Client: The most distinctive residue at this site is an arginine, projecting from a strand near a histidine and a pair of tyrosines. It belongs to a DUF1883 domain-containing protein from an unclassified Microbacterium.

The target sequence, possibly one domain of that protein, is: MPAGTFQRYDLGTVNAGSEVSVTLSTGANVRLMTSTEFQNYRAGRAHRYYGGLARRSPLKIAVPHTDHWYVTVDLNGLAARTVTTSVQVNRAS

My starting nanobody is: QVQLVESGGGLVRPGGSLRLSCAASGSLSSLNIVGWYRQAPGKQRELVARISSGGSTEYADSVKGRFTISRDNAKNAVYLQMNSLKPEDTAVYYCNALRIGPITTDYWGQGTQVTVSS

Computed backbone of the complex, before any changes:
Amino acid sequence: MPAGTFQRYDLGTVNAGSEVSVTLSTGANVRLMTSTEFQNYRAGRAHRYYGGLARRSPLKIAVPHTDHWYVTVDLNGLAARTVTTSVQVNRAS
Amino acid sequence: QVQLVESGGGLVRPGGSLRLSCAASGSLSSLNIVGWYRQAPGKQRELVARISSGGSTEYADSVKGRFTISRDNAKNAVYLQMNSLKPEDTAVYYCNALRIGPITTDYWGQGTQVTVSS
């Protein structure tokens, strides 16, 4: 089962200790996932993520380990039909 | 690890009833939120009903009074009783479960088709 409509941000390789900041125009489901978990999400399979329903902006999420990371934003289960987003990564060296 | 399998979908006339079942392999009792979503062709997947481990329920406005979600942890099953079905209820219905923690695990079933037509 494919995931519904979502926005994606391919962050590339991000080091442990970095911080991802997601700015949102309305409440939305925000997921920080490794590339592997993103493929599971996209395919509608079980997947794991950091984040969740963001009720405030910006949502800040710590990157727990060095990997290839994605952020997704979707409105599944929410009343809003659109959301304007931006993603900033404060990268650890 | 949890696998979710839906059953009970089918073709039904307007005004009819169906009961969807979601069997969980593994422990349903560790899951904080379980529920049902649906997706019609060309539409976003929408929440239909959810139930928390504490028994608190939430329903989409379009199904309130017609649909009832229930949870039986002893049988590792979640049910959706759908009464007074309308053509607009036609969709693929997906079982969903969340184990919430520092990392959240989001489980989905493969879906079961419900078609309401004369």

How do they meet?

Consultant: Everything I say about binding comes from computed structures and outcomes, with no measurement behind it. Numbering runs sequentially along each chain, without an antibody scheme.

The binder's CDR3 lies along the target strand running from H47 to Y50. Binder T104 and D106 form backbone hydrogen bonds with target Y49 and H47 respectively, and D106 makes a salt bridge to your arginine, target R31. Binder I103 rests against target R48, Y49 and Y50, T105 against R48, and Y107 against A46. The framework's R45, Y94 and W108 gather around target M1.

Client: What does P102K do in CDR3?

Consultant: It is predicted to be advantageous, so this mutant becomes the parent sequence, the best so far and the basis for the next change. The proline only grazes target Y50, and the lysine grazes both Y49 and Y50, which hardly explains the gain. Removing the proline ring may let the loop settle more comfortably beside the strand.

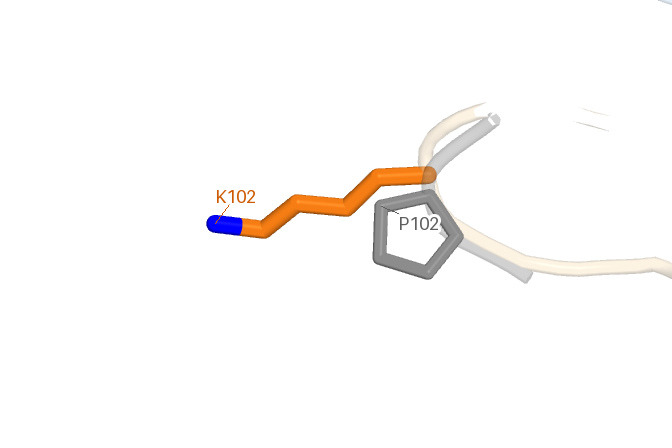
P102K is shown with the old side chain gray and the new one orange; target residues, blue in these close-ups, are too distant to be drawn here. Each close-up shows one of several predicted models, with close polar atoms joined by dashes; only those that persist from model to model count as bonds in the text.

Client: And D106W?

Consultant: That change is predicted to be severely damaging. The aspartate pairs with target R31 and sits against H47, whereas the tryptophan mutant has no reliable placement on the target. Tryptophan removes the negative charge and adds a large ring, and either could be responsible.

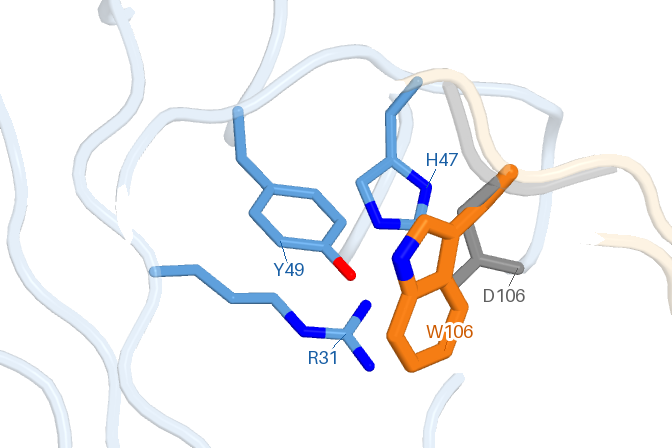
D106W, laid onto the earlier design's pose, is shown with target R31, H47 and Y49.

Client: How about L98F, earlier in CDR3?

Consultant: The prediction is strongly damaging here. Leucine only brushes target Y49, yet with phenylalanine the binding arrangement becomes uncertain. So faint a contact does not account for the loss. Perhaps the rigid ring fits poorly where the loop needs to lie.

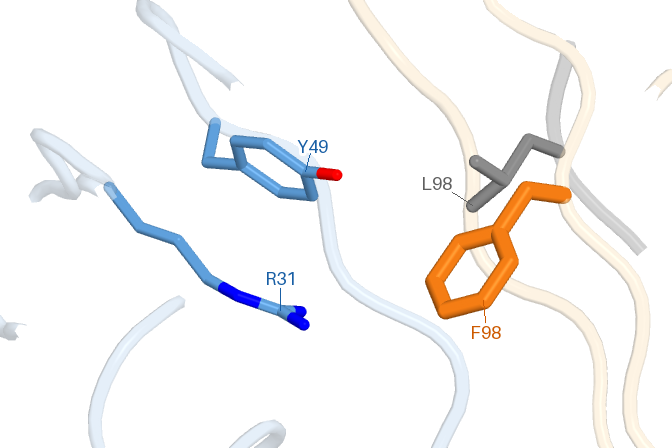
L98F is shown with target R31 and Y49.

Client: What happens with T104S?

Consultant: Small as it is, the change is predicted to be highly damaging. Threonine lies against target Y49 and hydrogen-bonds to it backbone to backbone, while the serine mutant yields no trustworthy complex. Serine could make the same backbone bond, so I infer that the missing methyl group matters. It can add contact with the tyrosine, and a side chain branched near the backbone favors an extended strand.

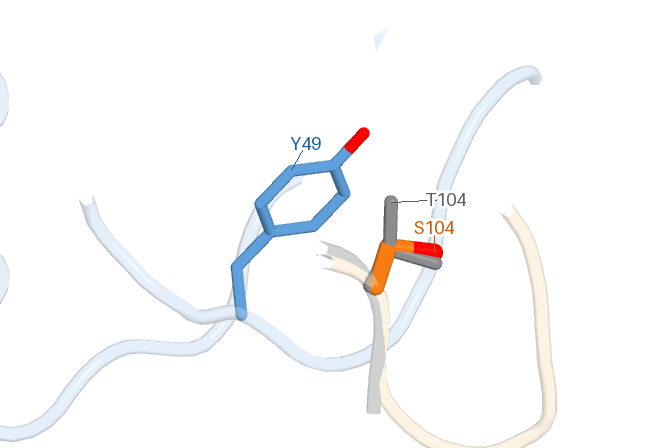
T104S is shown with target Y49.

Client: What about threonine at 106, D106T?

Consultant: Severely damaging, according to the prediction. The aspartate's links to target R31 and H47 give way to a complex with no dependable geometry. Threonine is close to aspartate in size, so excess bulk cannot be the only hazard here. Losing the charge opposite R31 probably contributes.

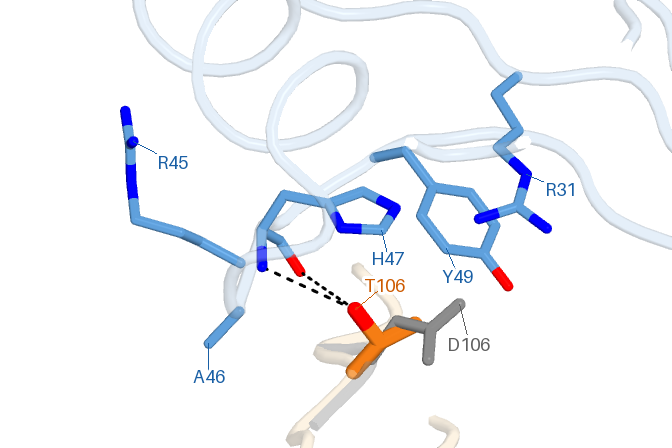
D106T is shown with target R31, R45, A46, H47 and Y49.

Client: And D106S?

Consultant: Serine is predicted to be damaging, though less so than threonine or tryptophan. It keeps the backbone hydrogen bond and the contact with target H47, but loses the salt bridge to R31. That suggests the strand pairing can survive without the charge, although the charge improves it. The contacts leave open why threonine fares so much worse.

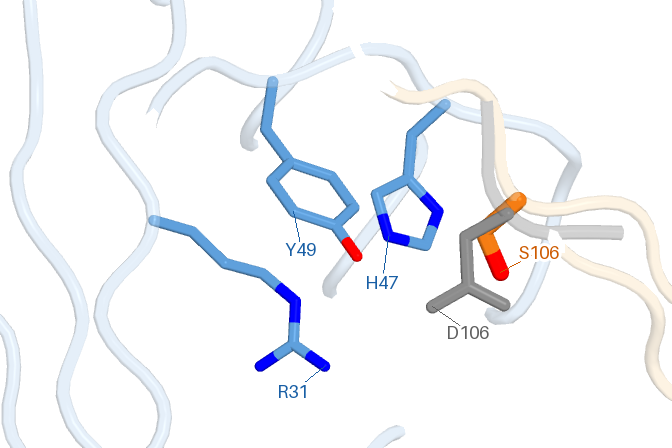
D106S is shown with target R31, H47 and Y49.

Client: Where does I103K leave us?

Consultant: With the same parent sequence, because the change is predicted to be very damaging. Isoleucine covers target R48, Y49 and Y50, and the lysine mutant cannot be placed with any assurance. Lysine trades a compact hydrophobic group for a positive charge near target R48, so repulsion and poorer packing are both plausible.

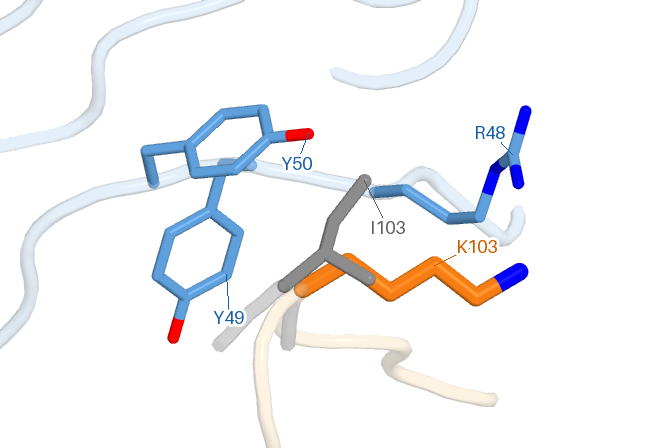
I103K, laid onto the earlier design's pose, is shown with target R48, Y49 and Y50.

Client: What about I103L?

Consultant: This one is predicted to be advantageous, making P102K/I103L the parent sequence. Leucine meets the same target R48, Y49 and Y50, and the neighboring binder K102 now settles against Y50. Leucine is just as nonpolar as isoleucine but branches farther from the backbone, which may let this stretch of loop sit closer.

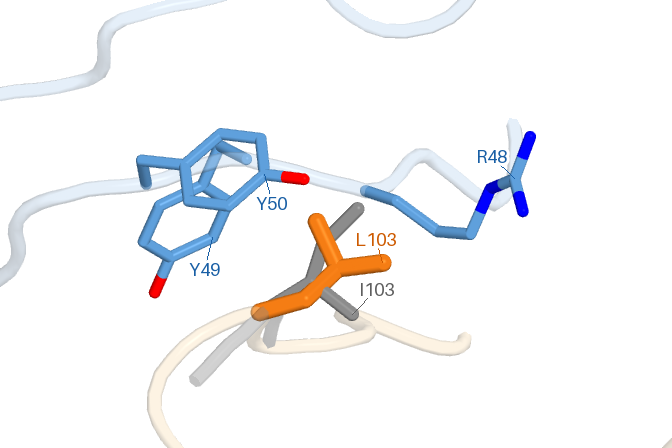
I103L is shown with target R48, Y49 and Y50.

Client: How does L98F fare on this parent sequence?

Consultant: Again it is predicted to be strongly damaging. Leucine's light touch on target Y49 is replaced by an unresolved binding arrangement. The same result in two backgrounds suggests that position 98 matters more than its contacts imply, possibly by supporting the shape of CDR3.

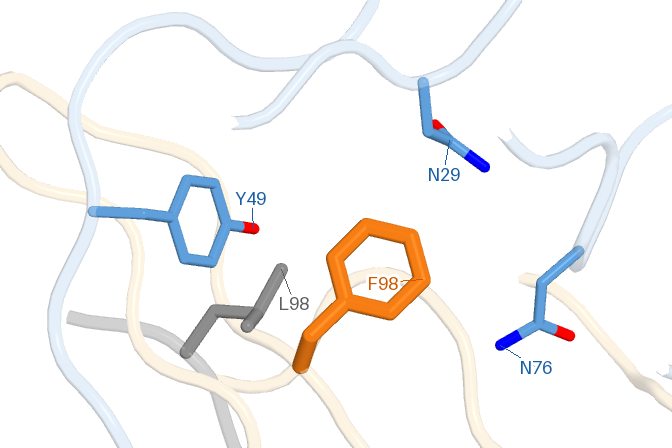
L98F is shown with target N29, Y49 and N76.

Client: And L103E?

Consultant: Glutamate is predicted to be damaging. It gains a salt bridge with target R48 and a hydrogen bond to Y50, and still lies against both. However, it loses leucine's contact with Y49, and binder K102 no longer nestles against Y50. Charged groups pay a price for leaving water, and these new bonds apparently fail to make up for that and the lost packing.

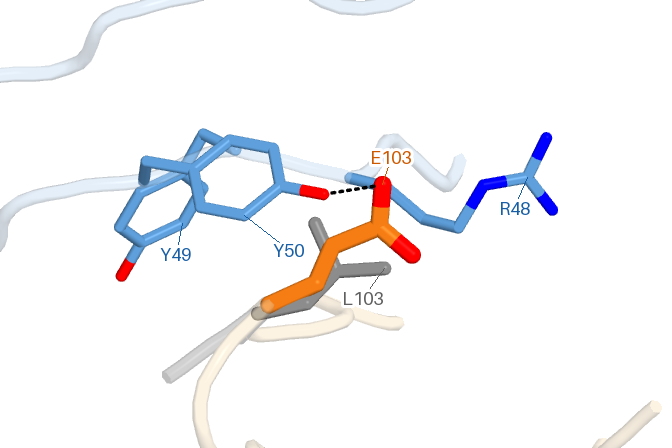
L103E is shown with target R48, Y49 and Y50.

Client: What does Y107D do?

Consultant: The predicted effect is severely damaging. In the parent sequence, the tyrosine only skims target A46, but the aspartate mutant finds no convincing position on the target. That contact explains little. The aromatic ring may help hold the base of CDR3 in shape, which a short, charged side chain would do poorly.

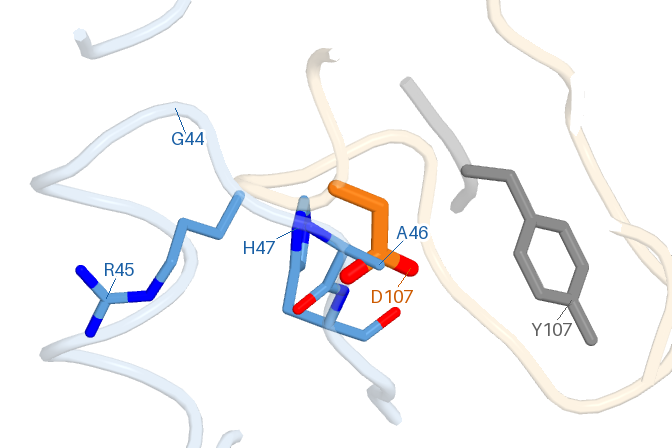
Y107D, laid onto the earlier design's pose, is shown with target G44, R45, A46 and H47.

Client: Back at 106, what about D106H?

Consultant: It is predicted to be damaging. Like serine, histidine preserves the backbone bond and contact with target H47 while giving up the salt bridge to R31. A ring can apparently fit here, but a mostly neutral one seems a poor substitute for a carboxylate.

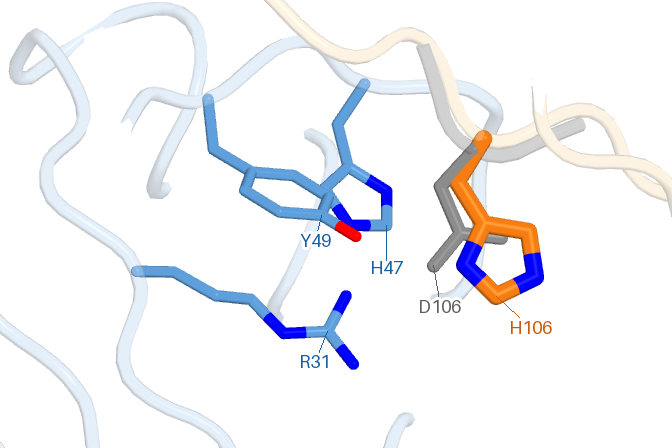
D106H is shown with target R31, H47 and Y49.

Client: And D106E?

Consultant: The prediction is advantageous, and P102K/I103L/D106E is now the parent sequence. Glutamate retains the salt bridge to target R31 and both the backbone bond and contact with H47, then adds a further hydrogen bond to H47. Its extra methylene probably gives it the reach to serve both partners.

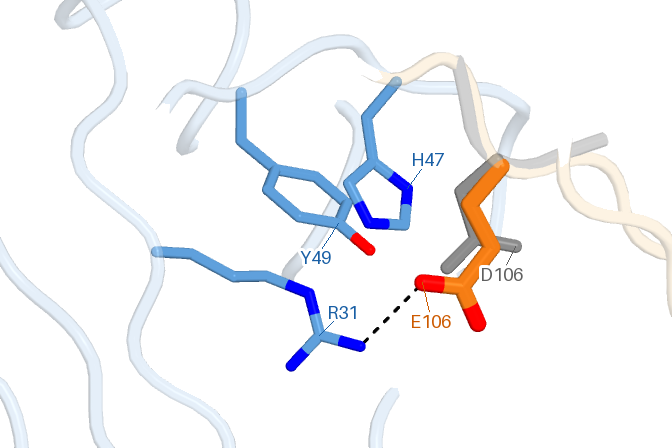
D106E is shown with target R31, H47 and Y49.

Client: What about T105S?

Consultant: That is predicted to be tolerated, with no clear gain, so threonine stays. Threonine leans against target R48, whereas serine only brushes H47 and R48. The methyl group seems dispensable here, unlike at 104. Neighboring side chains in a strand point opposite ways, so the same change can meet very different surroundings.

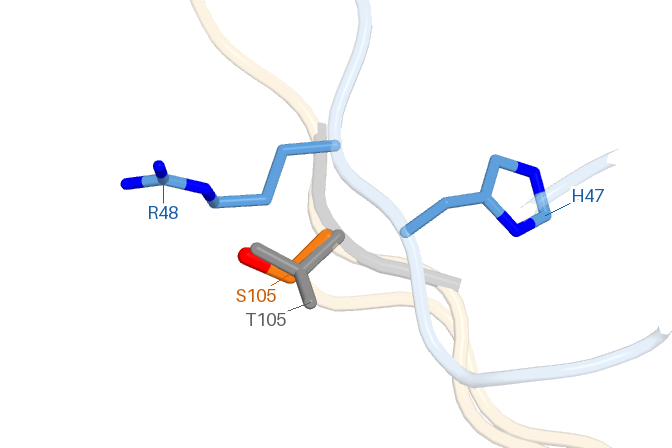
T105S is shown with target H47 and R48.

Client: And L103P?

Consultant: Proline is predicted to be tolerated, about level with leucine, which the parent sequence retains. It maintains contact with target R48, Y49 and Y50. Its ring offers a nonpolar surface, and the nearby backbone bond comes from binder T104, so proline's missing amide hydrogen need not matter.

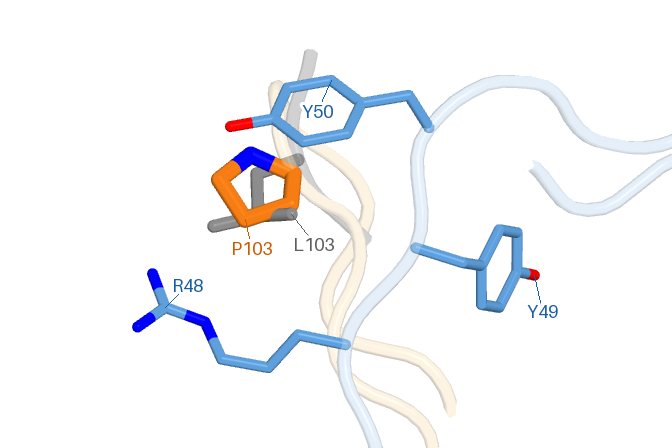
L103P is shown with target R48, Y49 and Y50.

Client: What does R50E do in the binder's CDR2?

Consultant: It is predicted to be damaging. The arginine just reaches target G77, and the glutamate has no consistent contact with the target. That small loss is a thin explanation. Reversing the charge may also alter the local electrostatics or disturb the binder's own surface.

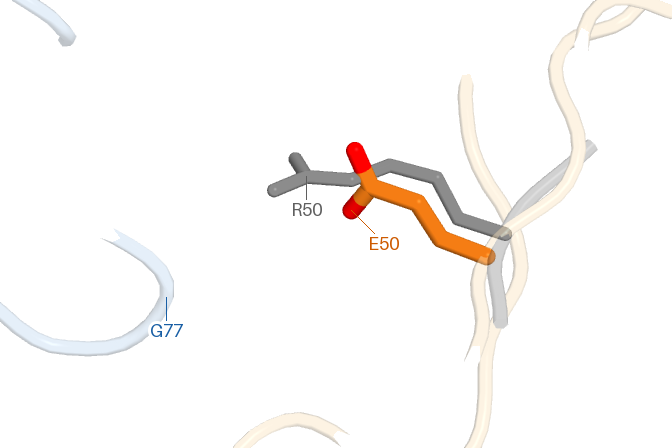
Binder R50E is shown with target G77.

Client: Which design comes out best overall?

Consultant: P102K/I103L/D106E, which is predicted to be strongly advantageous relative to the start and has a confidently modelled interface.

Its sequence is: QVQLVESGGGLVRPGGSLRLSCAASGSLSSLNIVGWYRQAPGKQRELVARISSGGSTEYADSVKGRFTISRDNAKNAVYLQMNSLKPEDTAVYYCNALRIGKLTTEYWGQGTQVTVSS

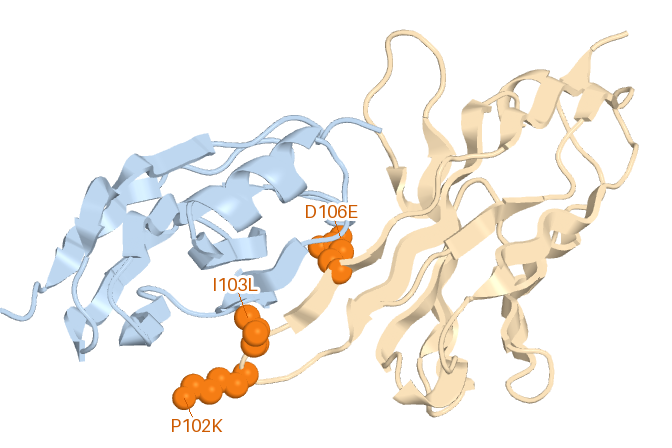
The final complex is shown with the target pale blue, the binder pale orange and the side chains that differ from the start as orange spheres.

Client: So what does this target want from a binder?

Consultant: The predictions favor a CDR3 that pairs with the target's H47 to Y50 strand through the backbones of binder positions 104 and 106. Position 106 does best with an acid facing target R31, especially glutamate, which also hydrogen-bonds to H47. Position 104 prefers threonine to serine against target Y49, while 105 accepts either. Position 103 wants a nonpolar side chain, leucine or proline, across target R48, Y49 and Y50, and lysine is favored over proline at 102, beside Y50.

The framework completes the modelled site, with binder R45, Y94 and W108 against target M1, Q44 hydrogen-bonded to target T5, and Y37 against target N76. No mutant tests those contacts.

The predictions argue against losing the acid at 106 or putting either charge at 103, even when it brings a new salt bridge. They also favor keeping the binder's L98, Y107 and R50, where phenylalanine, aspartate and glutamate respectively are damaging despite how little those positions touch the target.